Minibinder mutations against Clostridium RadC

The target is the DNA repair protein RadC from Clostridium.

Target sequence: MKDEQIKINIVSVKLVKEEKSLYCKITKPLDVVKVIKQLIGDKDREYLLVICLNVRNEINNISTVSIGSLNSSIVHPREVFKTAILSNSCSIILTHNHPGSSINPSNEDKNVTERIKEGGRILEIELLDHIIIGFDNPNYYSFKEHGII

Starting binder: DDFVLEIIEFLLEILEEFEDTDRMWYYFRKFKKLFSKEEKERFEDVKDGDQLVEFFEKIVKKRR

Predicted starting complex, target first:
Amino acid sequence: MKDEQIKINIVSVKLVKEEKSLYCKITKPLDVVKVIKQLIGDKDREYLLVICLNVRNEINNISTVSIGSLNSSIVHPREVFKTAILSNSCSIILTHNHPGSSINPSNEDKNVTERIKEGGRILEIELLDHIIIGFDNPNYYSFKEHGII
Amino acid sequence: DDFVLEIIEFLLEILEEFEDTDRMWYYFRKFKKLFSKEEKERFEDVKDGDQLVEFFEKIVKKRR
Repeated sequence: MKDEQIKINIVSVKLVKEEKSLYCKITKPLDVVKVIKQLIGDKDREYLLVICLNVRNEINNISTVSIGSLNSSIVHPREVFKTAILSNSCSIILTHNHPGSSINPSNEDKNVTERIKEGGRILEIELLDHIIIGFDNPNYYSFKEHGII
Repeated sequence: DDFVLEIIEFLLEILEEFEDTDRMWYYFRKFKKLFSKEEKERFEDVKDGDQLVEFFEKIVKKRR
């Protein structure tokens, strides 16, 4: 039998882990809060993160979508859904911090959430919740708990 | 409208890069609800990933 060497041009798009994070199953908003307080609880700017979940509601990855005040014209569905698609995730959770202690959503927070919810409906990658934390605040705001989504 | 087109453009860019035909079909078939009757008929003639990309590129161009 003659051995043949096959030439293959391999081009891949990969998720790159920036930091190690705790792997966990998400069953309630507080599970998310524990993870994201370690990541962005002390930041002096607003960070919007997307948490991508598998069918078992386990975190596949967490990605930074944007840094700075949330604005529906700046938050692009590409940046939110990219890692979910690449990781074959079936659902997402949005989360961000307020550098002050307030956890109340702004109108822009609501507008961003509505746009991402619509993108999730189209892609069948469900937006399960949007969770806001504040600096030095033990409480959180969950859009789902408040019936917004 | 413009948001739906943005998502289609984004998918074309991502899925074209690694030529994952199964993912292409999985995501792009979700947009059938948005097709005109003529577009639904033409979509039935799409047979492979290259034709799928071409079909959606034309939809984006037409509706911009």

Every structure and outcome here comes from computational prediction, and no binding was measured.

The binder mutant E17Y/F18I/Y27M/K30F ranks far lower than the starting design. The model cannot place it reliably, so only the old contacts offer clues. On the binder's second helix, Y27 lies against target I85, L123 and I125, and K30 forms a salt bridge with target E124. Phenylalanine cannot keep that charge pair, though the F18 contact with target L86 may also have suffered.

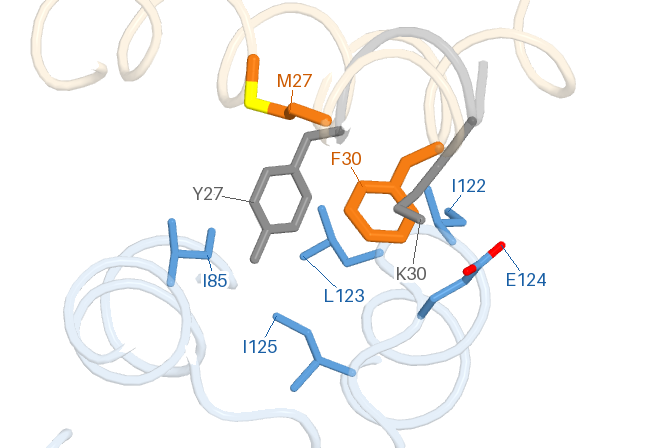
K30F and Y27M laid onto the earlier pose near target I85, L123 and E124, with old side chains gray, new ones orange and target residues blue. The close-ups each come from a single predicted structure, whose polar contacts are dashed; the description keeps to bonds found in a majority of the models.

F3W/R23N ranks lower than the start. In the first helix, W3 keeps target P77 and R115 but trades E118 and G119 for I116. In the second, R23 had hydrogen bonds to target N88 and the I85 backbone, whereas the shorter asparagine only grazes N88. Binder Y27 also loses target I125. Either mutation could be responsible.

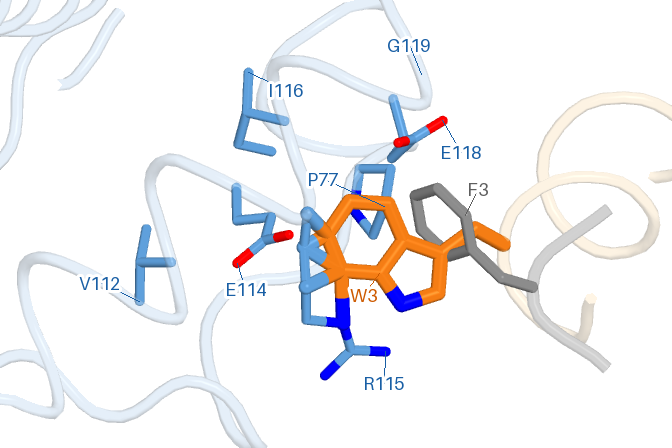
F3W beside target P77, R115, I116 and E118.

With E6V/L11W/E13D/R23K, the design ranks far lower and has no dependable pose. Valine cannot make E6's hydrogen bond to target H76, and tryptophan may be too bulky where L11 meets target L123. The contacts of E13 and R23 are also at stake.

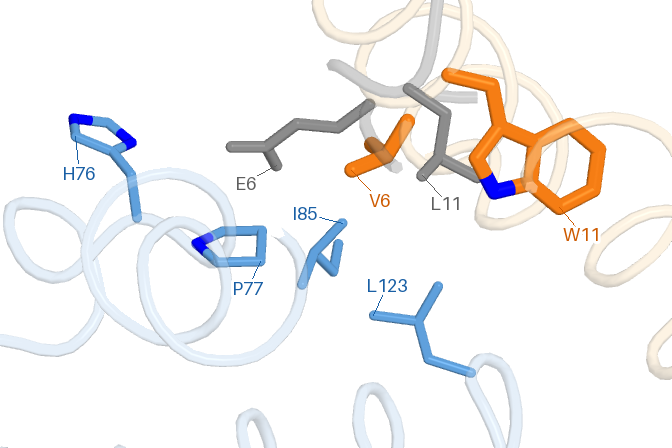
E6V and L11W laid onto the earlier pose near target H76, P77 and L123.

F3L ranks higher and becomes the best design so far. Leucine retains target P77, R115 and E118, and touches I122 in place of G119. This mutation stands alone, so the credit is clear. A smaller, flexible hydrophobic side chain probably fits this patch better than a ring.

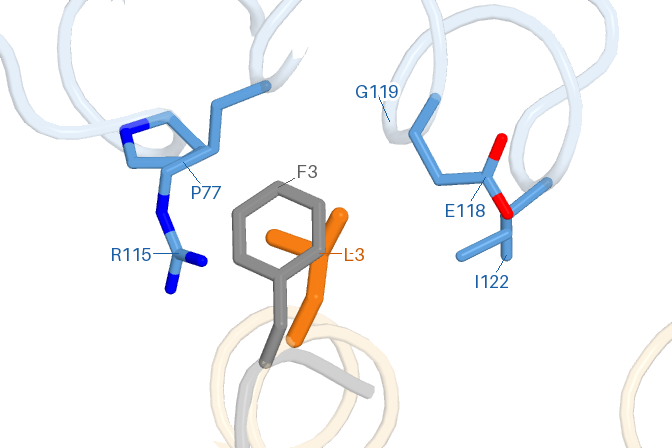
F3L among target P77, R115, E118 and I122.

E13D/R23M ranks about level with the F3L design and is not kept. D13 forms a salt bridge with target R78, which E13 only brushes in that design, while M23 replaces a hydrogen bond to the target I85 backbone with nonpolar contact. The effects may cancel, or both may be small.

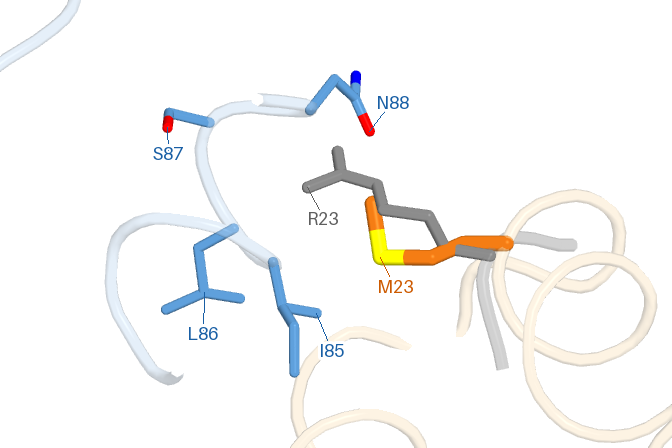
R23M near target I85, L86 and N88.

F10Q/L11S ranks far lower, and its placement is uncertain. F10 sits in the middle of the first helix against target P77, R78, F81 and I85, with L11 lightly touching I85 and L123. Making both polar probably leaves this largely hydrophobic surface without a suitable partner.

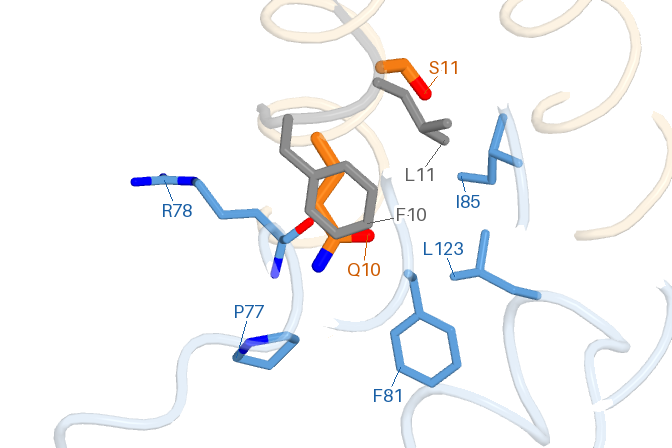
F10Q and L11S laid onto the earlier pose near target F81, I85 and L123.

F10L by itself ranks lower. Leucine keeps target R78, F81 and I85 and exchanges P77 for K82, while binder K30 loses target L123. New salt bridges from binder D2, E9 and E13 to target R115, R78 and K82, respectively, do not compensate. In this background the ring may fill the site better.

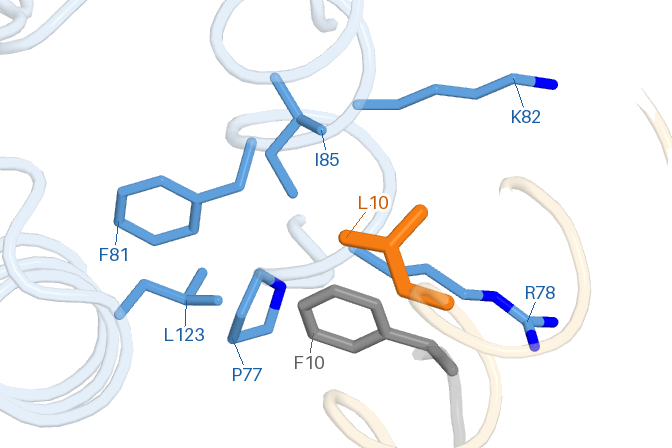
F10L against target R78, F81, K82 and I85.

D2N/F10L/E13D/F18T ranks higher, replacing F3L alone as the best design so far. L10 contacts target R78, F81 and K82, and D13 pairs with R78. Binder I14 gains target I85, and binder E17 gains a salt bridge to target K82. T18 retains little contact with target L86, and N2 has no steady partner. Since F10L alone ranks lower, the gain depends on the accompanying mutations, though none is isolated.

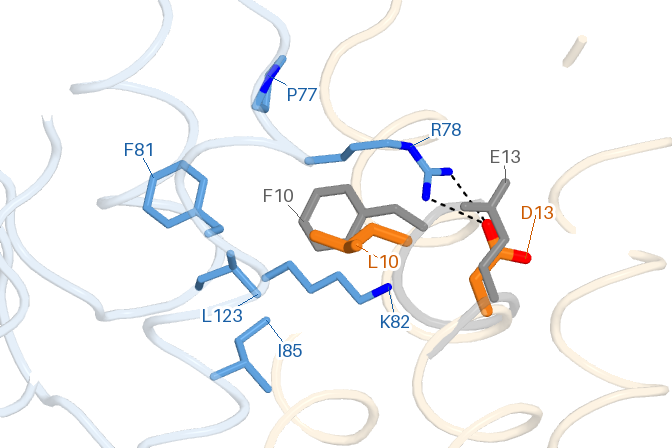
F10L and E13D near target R78, F81 and K82.

D1S/I8M/D22P/K30R ranks lower than that new best. S1 loses the N-terminal salt bridge to target R115. R30 preserves the one to target E124 but loses L123. Positions 8 and 22 make no lasting target contact, so any effect there is probably on the binder's own fold.

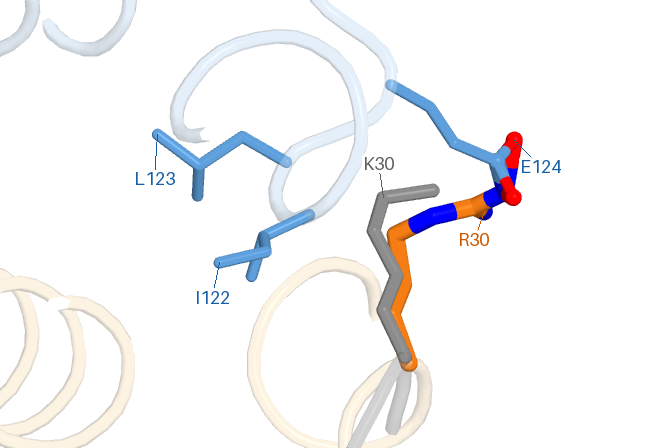
K30R beside target L123 and E124.

D1N/I7F leaves the ranking essentially unchanged and is set aside. F7, in the first helix, adds target P77 and F81 to isoleucine's G119, I122 and L123. However, binder L10 loses F81, binder L11 loses L123, and both N1 and E6 lack the earlier salt bridges to target R115. The ring seems partly to take over its neighbors' contacts.

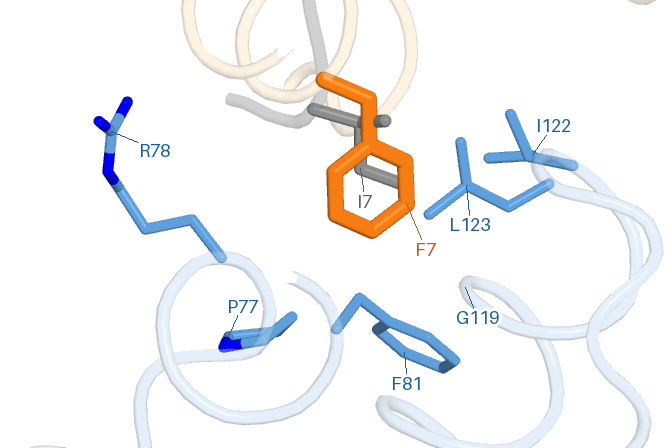
I7F among target P77, F81, I122 and L123.

The mutant D1S/R23M/K30R/K32M ranks lower. R23 had hydrogen bonds to target N88 and the I85 and L86 backbones, while methionine only skims I85. The position 1 salt bridge goes again, and M32 makes no steady contact. R30 keeps target E124 and hydrogen bonds to the L123 backbone. Both mutants containing D1S and K30R rank lower, so those two cannot be judged separately.

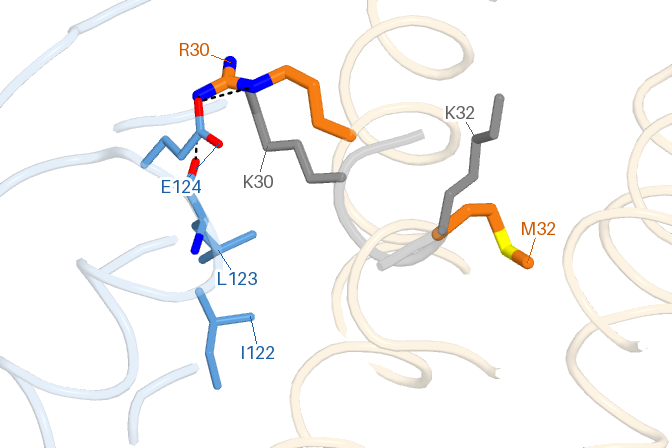
K30R and K32M, with target I122, L123 and E124.

D13F/F31V ranks higher and is carried forward as the best design so far. F13 gives up the salt bridge to target R78 and only brushes K82, which binder E17 no longer pairs with. V31 lightly touches target I122 and L123, while binder Y27 gains L123 and binder L34 gains I122. Removing the ring at 31 may let the second helix settle closer, although the two mutations are not separated.

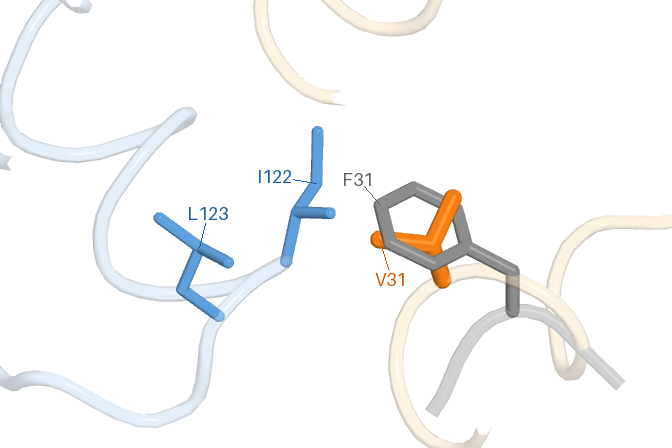
F31V beside target I122 and L123.

L3Y/F13W/R23I/Y27L ranks far lower, with no trustworthy binding arrangement. Tyrosine puts a ring back where leucine outranked phenylalanine, I23 has no side-chain hydrogen bond donors, and L27 may not span target I85, L123 and I125 as tyrosine does. Any of these could contribute.

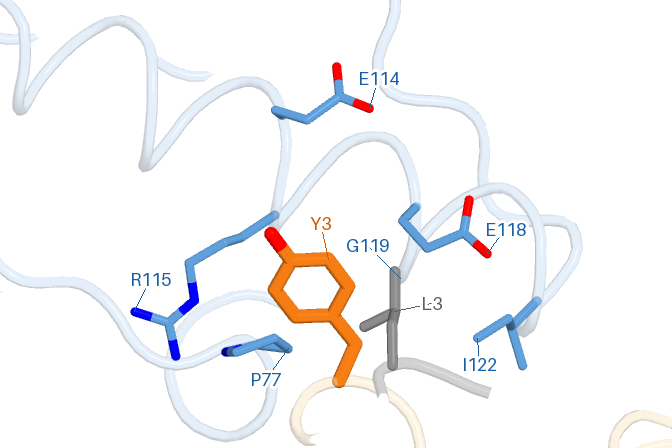
L3Y near target P77, R115, E118 and I122.

R23L/F56I ranks lower. L23 rests against target I85 but loses the hydrogen bonds to N88 and the L86 backbone. Binder L10 gains target I85, while binder M24 loses it and L34 loses target I122. Arginine's polar tip may suit this edge better, but F56I, in the fourth helix and without target contact, could disturb the fold.

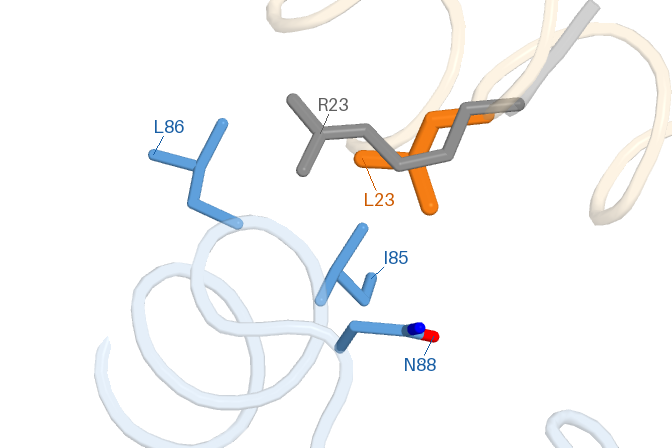
R23L near target I85, L86 and N88.

For F13D/L34Q/V46L/D48A the ranking holds about steady, and the mutant is not adopted. D13 and E17 recover their salt bridges to target R78 and K82 without a net gain. Q34 still lies against target I122, suggesting that this position tolerates a polar side chain. Loop positions 46 and 48 have no steady target contact.

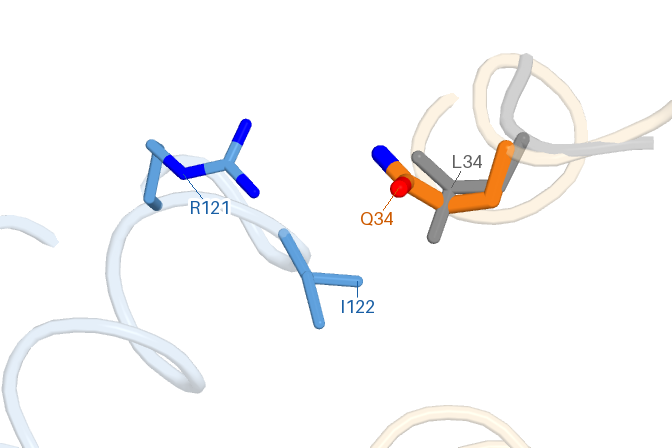
L34Q beside target R121 and I122.

L11Y/F13M/I14P/L34G ranks far lower and cannot be positioned with confidence. I14 had contacted target K82 and I85, and proline there probably distorts the first helix by removing a backbone hydrogen bond. Y11 also adds bulk beside target L123, and G34 removes the side chain touching target I122.

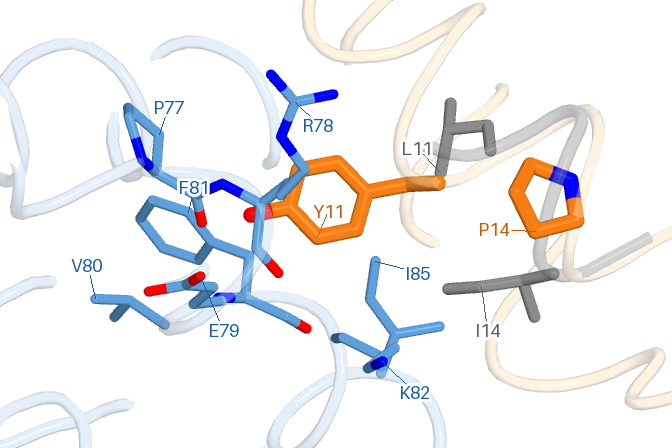
I14P and L11Y laid onto the earlier pose near target F81, K82 and I85.

E6K/E9Q/L11A/R23L also ranks far lower, without a reliable pose. E6 had a salt bridge with target R115, so lysine puts like charges together. Alanine shortens position 11's reach toward target L123, and L23 again lacks arginine's hydrogen bonding groups.

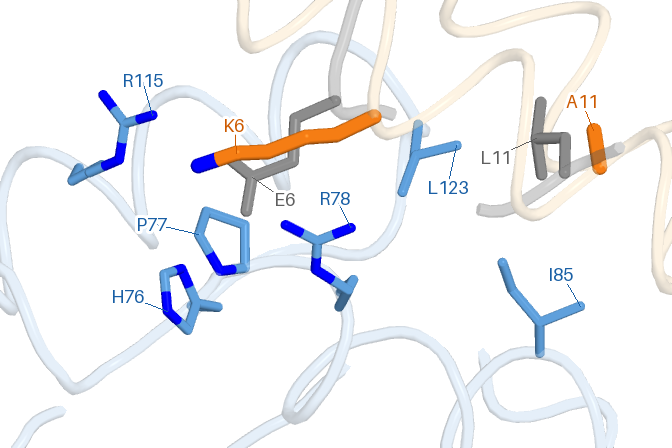
E6K and L11A laid onto the earlier pose near target R115 and L123.

D1N/I7T/L10I/L34F ranks far lower. T7 still meets target I122 and L123, but brings a hydroxyl to that nonpolar patch, while F34 keeps I122. I10 trades target K82 for P77, binder L3 loses target P77 and R115, and binder I14 loses target I85. The first helix seems to sit less well, despite new contacts from binder F13, E17 and T18.

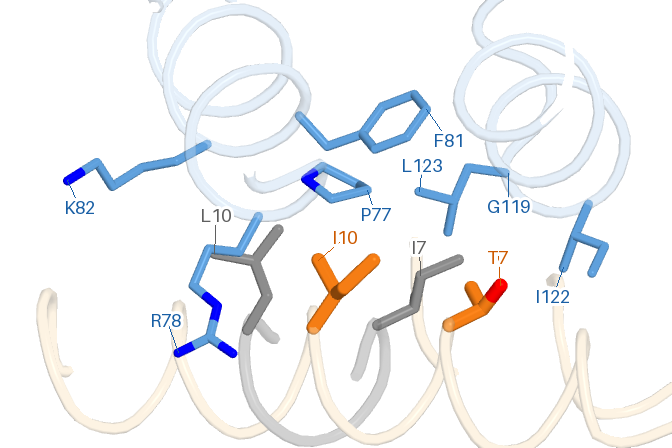
L10I and I7T near target R78, F81, I122 and L123.

V4I/L10F ranks far lower. Position 4 only grazes target I122 before and after, and F10 keeps target R78 and F81 while exchanging K82 for I85. These small shifts do not explain the drop. Phenylalanine was preferred earlier, so either the background matters or V4I is costly.

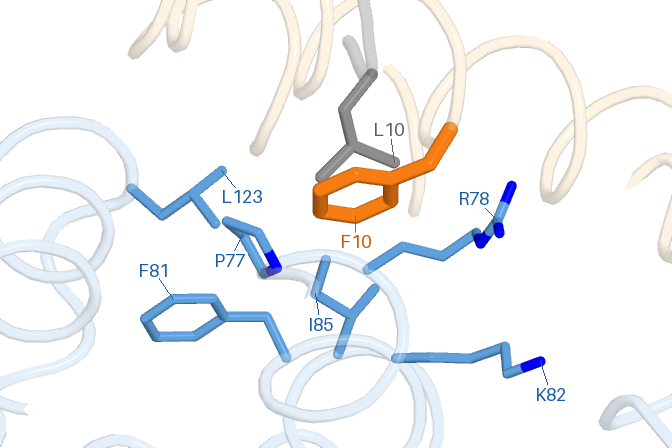
L10F against target R78, F81 and I85.

The best design overall is the one reached with D13F/F31V. It carries D2N/F3L/F10L/E13F/F18T/F31V relative to the start, ranks far higher than the start, and has a confidently predicted interface.

Final binder: DNLVLEIIELLLFILEETEDTDRMWYYFRKVKKLFSKEEKERFEDVKDGDQLVEFFEKIVKKRR

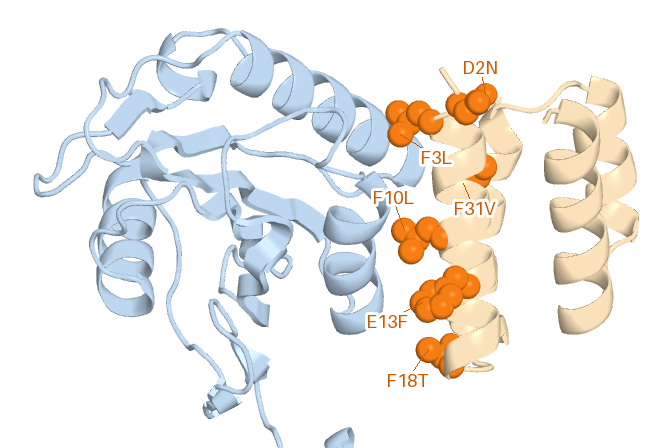
The final complex, with the target pale blue, the binder pale orange and side chains that differ from the start as orange spheres.

The predictions favor two binder helices covering the target's hydrophobic surface around P77, F81, I85, I122 and L123. On the first helix, they favor aliphatic side chains at L3, I7, L10, L11 and I14. Leucine at 3 has the cleanest evidence, while the choice at 10 appears to depend on the rest of the sequence. On the second, M24 and Y27 cover target I85, Y27 also reaches L123 and I125, and L34 meets I122, with a small valine at 31.

Around that core, the favored design has acidic E6 facing target R115, basic K30 and K33 facing target E124, and R23 hydrogen bonding to target N88 and the L86 backbone, although one methionine mutant at 23 holds its rank. Extra salt bridges to target R78 and K82 do not reliably help. The predictions argue against rings at 3, polar residues at 7, 10 or 11, much larger or smaller side chains at 11, charge reversal at 6 and proline within the first helix. Most of these warnings come from combined mutations, so they are less certain for any single position.